# Nanobody substitutions against BolA

The target is the DNA-binding transcriptional regulator BolA from Acetobacteraceae.

Target sequence: MGKSQMRLNRMKKIVETALAPQEMAIEDESHRHAHHSAVKHAEIGGGETHYRMVIVSQKFMGMNRVQRSRLVHELLREEFTTGLHALALTLKTPEEYESLPKIRP

Starting nanobody, numbered sequentially along the chain: QVQLAESGGGLVQPGGSLRLSCSASGGTSGINIMGWYRQAPGKQRELVASISGLEDGYTNYADSVKGRFTISRDNVEKRVYLEMNNLKPEDTAVYYCNARDDDYQYWGQGTQVTVSS

Predicted starting complex, target first:
Amino acid sequence: MGKSQMRLNRMKKIVETALAPQEMAIEDESHRHAHHSAVKHAEIGGGETHYRMVIVSQKFMGMNRVQRSRLVHELLREEFTTGLHALALTLKTPEEYESLPKIRP
Amino acid sequence: QVQLAESGGGLVQPGGSLRLSCSASGGTSGINIMGWYRQAPGKQRELVASISGLEDGYTNYADSVKGRFTISRDNVEKRVYLEMNNLKPEDTAVYYCNARDDDYQYWGQGTQVTVSS
């Protein structure tokens, strides 16, 4: 139950192992979805349900957005059976990520 | 607008050490990944190290620097560091700090690192 980081750490390891990301960032966003049911969010286990993930991996080469999302959801499917509710995903190859519009001084 | 400032470059002998620092200012709350890139004369810019700006703490390194370089961050101070140990002549380059949010990437002006005897 003392597990505010346990799902994050499991998912980080799963993605690291499967996708060898050049870059990655993960955030638990569960607090942003708590507004309408204060009683439910006072219960044990109110966190670790909503995550934002940015994953930059060469293994996405040749995949479209739907294929990438499907792969990540399959990798993390067990987490959905144990309380993960939603993922907000940004999934890019290193080349796509390096092509973001640049702002320089 | 996010602005990045690098410091800590210089001239050092092979086997020596340097610590680079990057300060981020402006609207930094949306930044999710920061890192260091380098560009040597006549070569393409390459990723040296990256670090998550979020709570996961993920880091990654180019193969050529693994075990010698360490990236770290101080989110309270909005700084990213690159500790460079056991420096080699092939590490000579301009080192650039980089930060990215969902829409844009931001670059510093660069700091020169020269490893020469």

All structures and outcomes here are computed, not measured in an assay.

## Leu54 to Trp

Leu54, in the binder's CDR2, lies against target strand residues Ala25, Ile26 and Glu27. With Trp there, predicted binding is about unchanged, so the starting design remains the running best. The larger ring also reaches target Arg52 and Val54, without evident benefit.

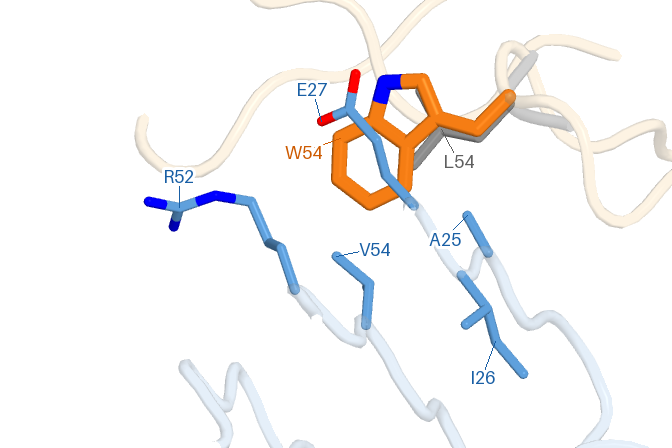
Leu54 to Trp beside target Ala25, Glu27 and Arg52, with the old side chain gray, the new one orange and target residues blue. These views use one predicted model apiece and draw its polar contacts as dashes; the description keeps to bonds found in a majority of the models.

## Asp102 to Asn, Tyr106 to Phe

In CDR3, Asp102 forms a salt bridge with target Arg52, and Tyr106 touches target Ile103. The predicted effect is neutral, and neither substitution is kept. Asn102 hydrogen bonds to target Thr90 and binder Asn32 to Arg52, perhaps offsetting the lost bridge. Phe106 still touches Ile103.

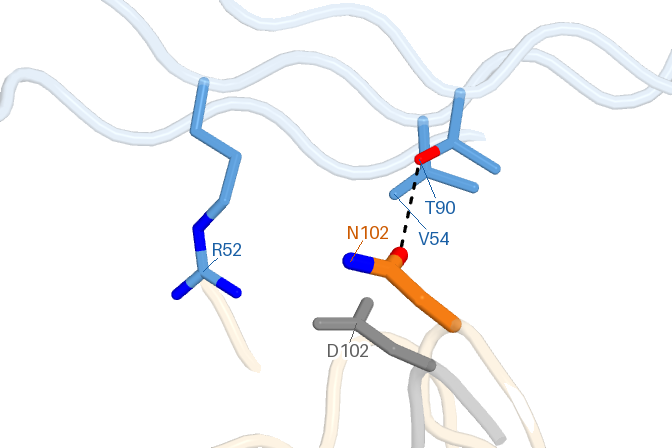
Asp102 to Asn near target Arg52 and Thr90.

## Arg100 to Thr

Arg100, in CDR3, makes a salt bridge with target Glu23 and leans on target Tyr97, hydrogen bonding to its backbone. This mutant is expected to be a stronger binder and becomes the running best. Thr100 still touches and hydrogen bonds to Tyr97, while binder Ser50 shifts its hydrogen bond from the target's Gln22 backbone to Glu23. A compact polar residue may fit here with less strain.

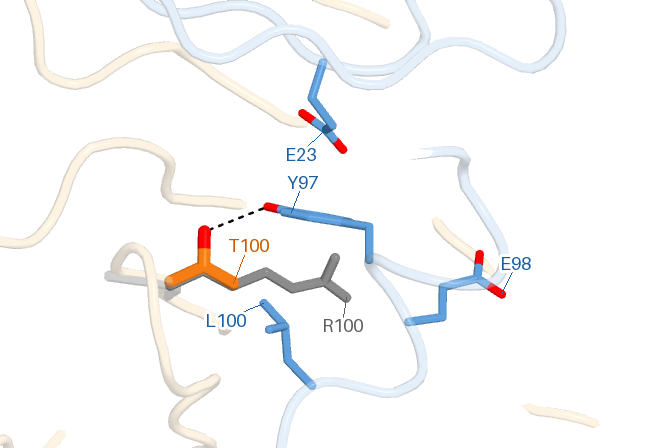
Arg100 to Thr with target Glu23 and Tyr97.

## Leu54 to Trp, with Thr100 present

Leu54 still rests on target Ala25, Ile26 and Glu27. Trp leaves the prediction essentially level and is not kept. It reaches target Arg52 and Val54 and now hydrogen bonds to Glu27, so extra contacts alone do not ensure a gain.

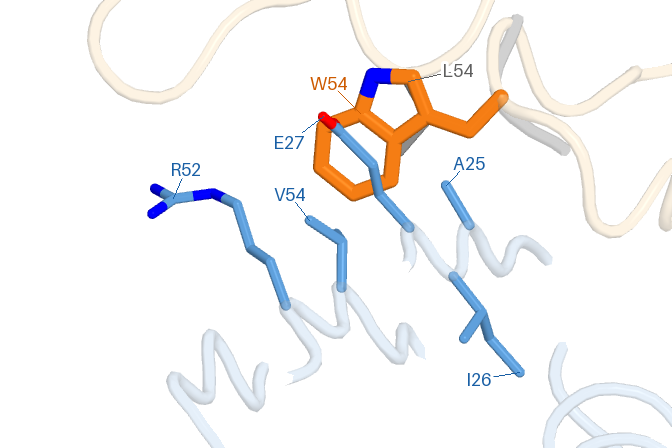
Leu54 to Trp beside target Glu27, Arg52 and Val54.

## Ser50 to Thr

Ser50, in CDR2, hydrogen bonds to target Glu23. For Thr, the predicted effect is negative, and Ser stays. Thr50 touches Glu23 without that bond, possibly because its extra methyl turns the hydroxyl away.

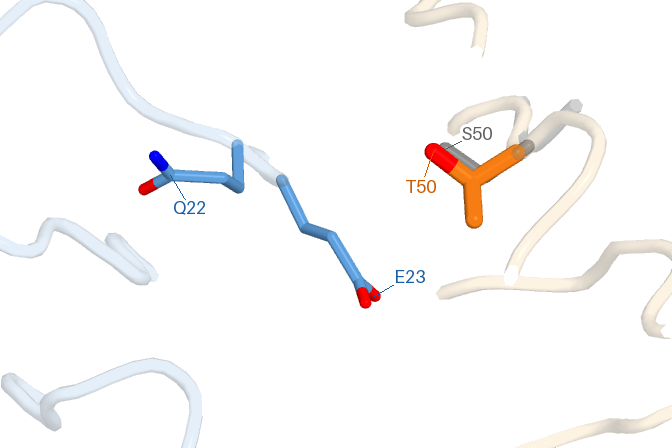
Ser50 to Thr near target Gln22 and Glu23.

## Leu54 to Glu, Thr100 to Tyr

Leu54 covers target Ala25 through Glu27, and Thr100 bonds to target Tyr97. The mutant is expected to be a much weaker binder and is dropped. Glu54 puts negative charge near Glu27, and neighboring binder Asp56 loses its hold on target Ala25 and Ile26. Tyr100 touches target Tyr97 and Leu100 but makes no hydrogen bond. Either repulsion or added bulk could be responsible.

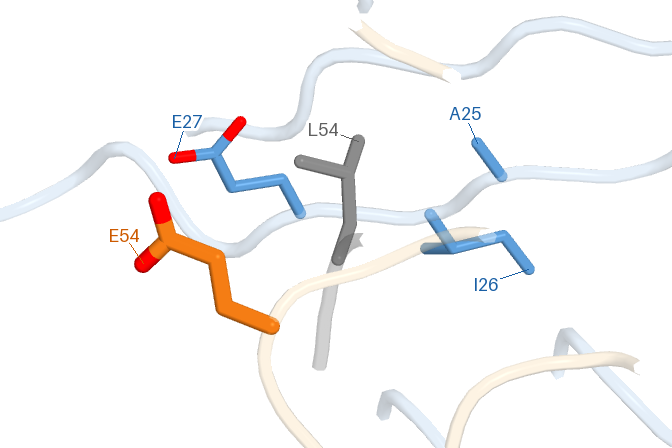
Leu54 to Glu beside target Ala25, Ile26 and Glu27.

## Asp56 to Gln, Tyr104 to Leu

Asp56, in CDR2, touches target Ala25 and Ile26 and makes backbone-mediated hydrogen bonds with Lys12 and Ile26. Tyr104, in CDR3, sits on target Pro101 and Ile103. The predicted effect is strongly negative, so both originals stay. The model finds no reliable binding arrangement, leaving no contacts to explain the loss.

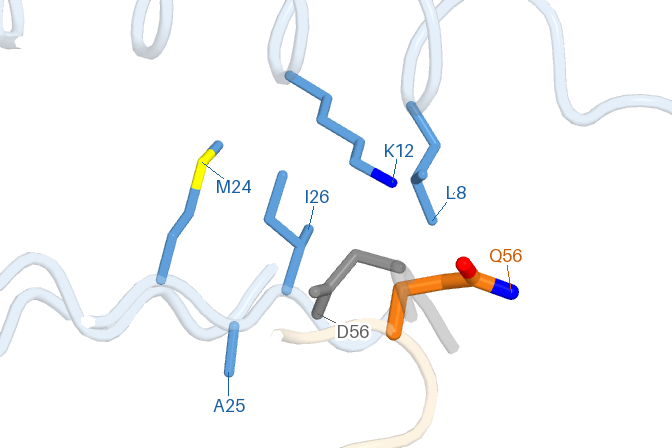
Asp56 to Gln near target Lys12, Ala25 and Ile26.

## Tyr58 to Met, Tyr106 to Asp

CDR2's Tyr58 nestles among target Lys12, Glu16, Pro21, Glu23 and Met24, hydrogen bonding to the Pro21 backbone. Tyr106 touches target Ile103. A far weaker binder is expected, and the pair is discarded. Its placement on BolA is uncertain; losing either ring could plausibly cost important packing.

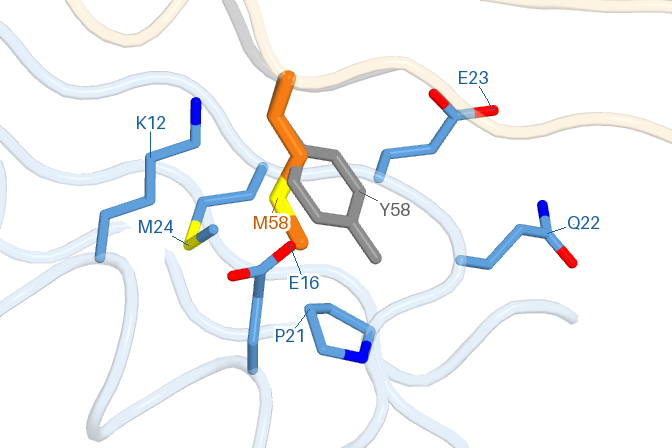
Tyr58 to Met, overlaid on the earlier pose, with target Lys12, Pro21 and Met24.

## Asp102 to Glu

Asp102 pairs with target Arg52. Lengthening it to Glu gives a negative predicted effect, so Asp stays. The salt bridge survives, and the contacts do not explain the decline.

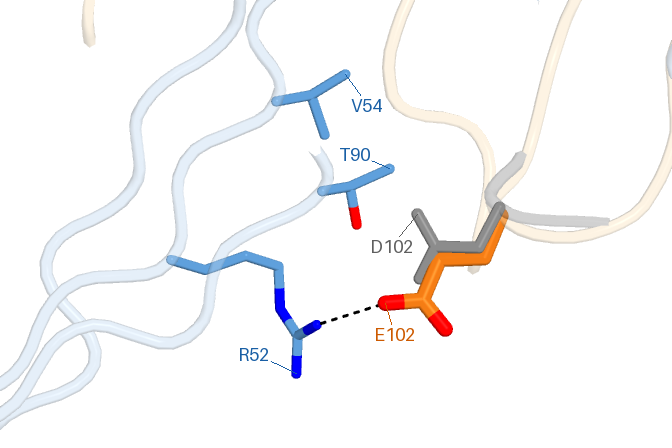
Asp102 to Glu near target Arg52, Val54 and Thr90.

## Ser52 to Asp, Glu55 to Asp

In CDR2, Ser52 touches target Ala25, while Glu55 touches target Leu8 and hydrogen bonds to the backbones of Ile26 and Asp28. This mutant is expected to be a much weaker binder and is set aside. No dependable complex emerges. A new charge against nonpolar Ala25 may be costly, but the two substitutions cannot be separated.

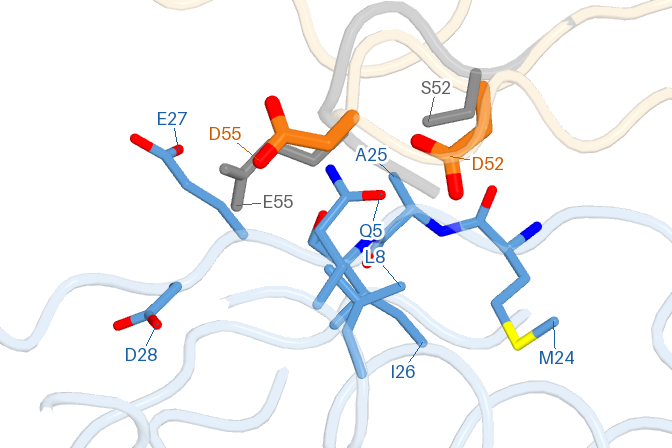
Ser52 to Asp and Glu55 to Asp, overlaid on the earlier pose, with target Leu8, Ala25 and Ile26.

## Asp101 to Phe, Gln105 to Arg

In CDR3, Asp101 only grazes target Leu100. Gln105 touches target Leu100 and Lys102 and hydrogen bonds to the backbones of Glu98, Leu100, Pro101 and Ile103. Predicted binding hardly moves, and the running best stands. Phe101 finds no lasting partner. Arg105 forms a salt bridge with target Glu23 and touches Tyr97, but retains only its backbone bond to Pro101, and binder Ser50 loses its bond to Glu23. Gains and losses may cancel.

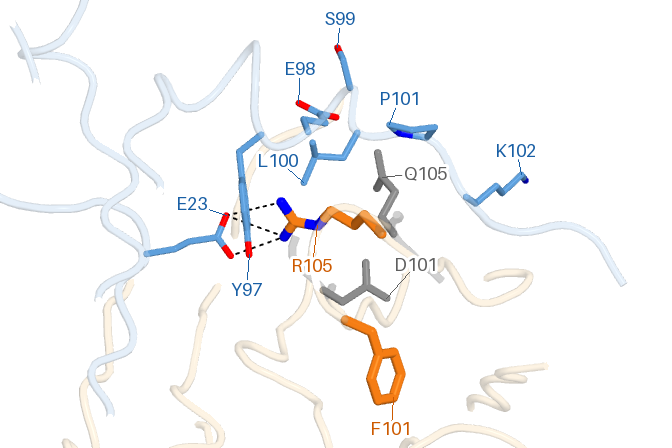
Asp101 to Phe and Gln105 to Arg with target Glu23, Tyr97 and Leu100.

## Ser50 to Gly

Gly removes the Ser50 hydroxyl that bonds to target Glu23. The predicted effect is sharply negative, and Ser is retained. The model cannot place this mutant with confidence. Together with the Thr result, this suggests that a well-aimed hydroxyl matters, though Gly could also loosen the backbone.

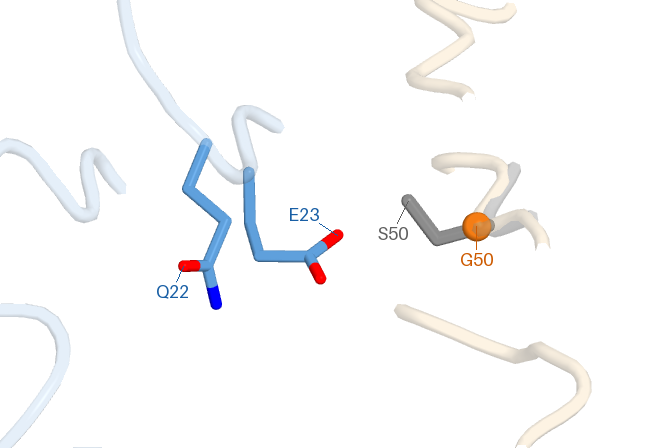
Ser50 to Gly, overlaid on the earlier pose, near target Gln22 and Glu23.

## Asn32 to Tyr

Asn32, in CDR1, makes only glancing contact with target Ala25 and Val54. With Tyr, a stronger binder is expected, and this becomes the running best. The ring settles on Val54, probably covering nonpolar surface that Asn left underused. Binder Gln105 also trades its bonds to the target's Glu98 and Leu100 backbones for one to Tyr97's.

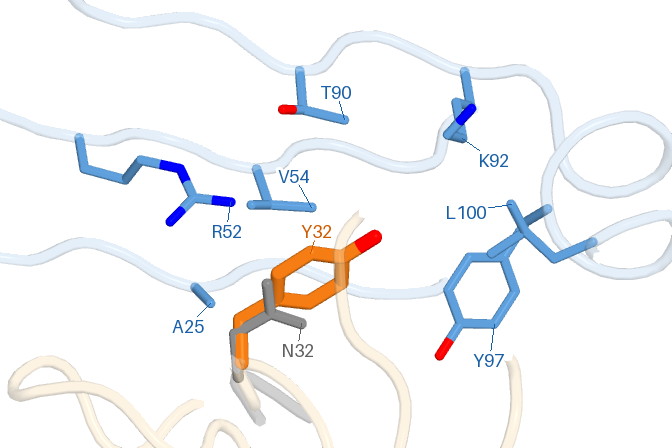
Asn32 to Tyr with target Ala25, Arg52 and Val54.

## Leu54 to Trp, Tyr58 to Phe

Leu54 lies along target Ala25 through Glu27. Tyr58 sits between the helix bearing target Lys12 and Glu16 and the strand bearing Met24, bonded to the Pro21 backbone. The predicted effect is positive, and both substitutions join the running best. Trp54 again reaches target Arg52 and Val54. Phe58 gives up the hydrogen bond, keeps the packing and adds target Gln22. Trp54 alone was neutral earlier, but Tyr32 is now present and Phe58 is untested alone, so neither can take the credit.

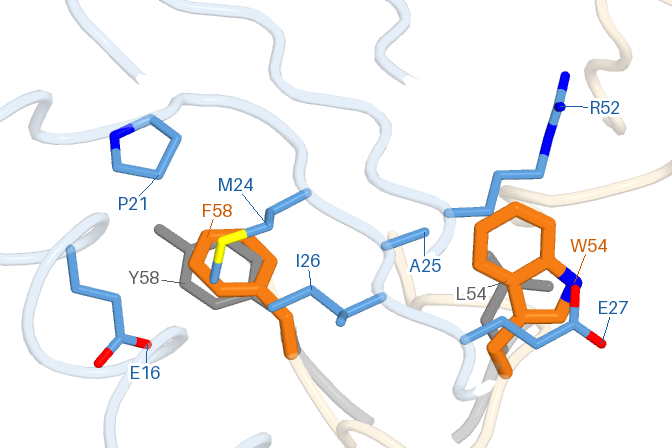
Leu54 to Trp and Tyr58 to Phe with target Pro21, Met24, Glu27 and Arg52.

## Asp56 to Asn, Phe58 to Leu

Asp56 bonds to target Lys12 and Ile26, and Phe58 spans Lys12, Glu16 and Pro21 through Met24. The mutant is expected to be a far weaker binder and is not kept. No trustworthy arrangement is found. Losing the charge near Lys12 or the flat ring could matter, though neither is tested separately.

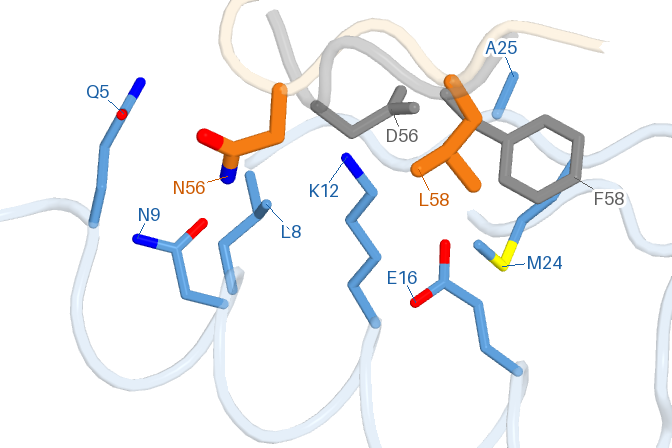
Asp56 to Asn and Phe58 to Leu, overlaid on the earlier pose, with target Lys12, Glu16 and Met24.

## Glu55 to Ser

Glu55 now merely brushes target Gln5 and Ile26. Ser makes no appreciable predicted difference, so Glu stays. Its contacts, extending to target Leu8 and Glu27, are also faint, suggesting this side chain contributes little here.

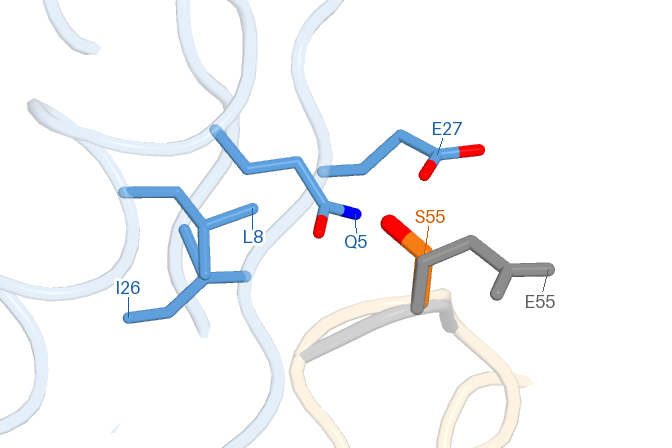
Glu55 to Ser near target Gln5, Leu8 and Ile26.

## Ser50 to Lys, Trp54 to Tyr

Ser50 bonds to target Glu23, and Trp54 covers target Ala25 through Glu27, Arg52 and Val54. The predicted effect is heavily negative, and the running best is unchanged. Tyr54 keeps those partners and Lys50 forms a salt bridge with Glu23, but binder Asn60 loses its bond to target Gln22 and Asp102 its bridge to Arg52. The long Lys may displace the binder, although Tyr54 could contribute.

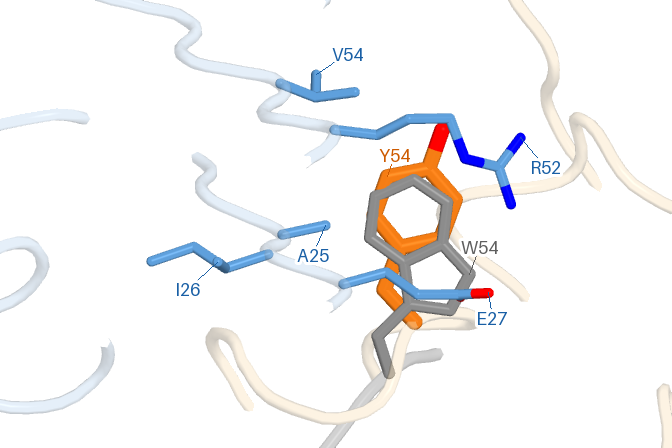
Trp54 to Tyr beside target Ala25, Glu27 and Arg52.

## What BolA wants from a binder

The best design carries Asn32 to Tyr, Leu54 to Trp, Tyr58 to Phe and Arg100 to Thr, and is expected to be a much stronger binder than the starting nanobody.

Final sequence: QVQLAESGGGLVQPGGSLRLSCSASGGTSGIYIMGWYRQAPGKQRELVASISGWEDGFTNYADSVKGRFTISRDNVEKRVYLEMNNLKPEDTAVYYCNATDDDYQYWGQGTQVTVSS

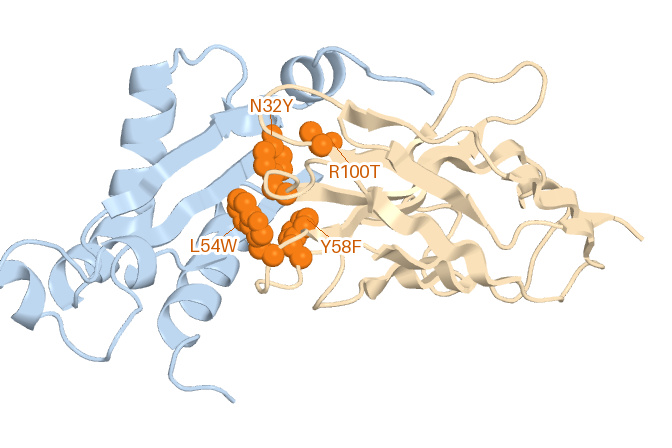
The final complex, with BolA pale blue, the nanobody pale orange and side chains that differ from the start as orange spheres.

Around the target's Gln22 to Glu27 strand, the predictions favor Ser at binder position 50, Leu or Trp at 54, and an aromatic ring at 32 against target Val54. They favor compact, polar Thr100 beside target Tyr97, and Asp over Glu at 102 opposite target Arg52. Binder residues 104 to 107 hold the target's C-terminal loop through aromatic packing and backbone hydrogen bonds. Ser52, Asp56 and an aromatic residue at 58 also look worth keeping, though that evidence comes from paired substitutions.

The predictions argue against replacing Ser50 and, less certainly, against an acid at 54 facing target Glu27 or a bulky ring at 100. They give no reason to chase salt bridges to target Glu23: removing one accompanies a predicted gain, while neither mutant that adds one improves.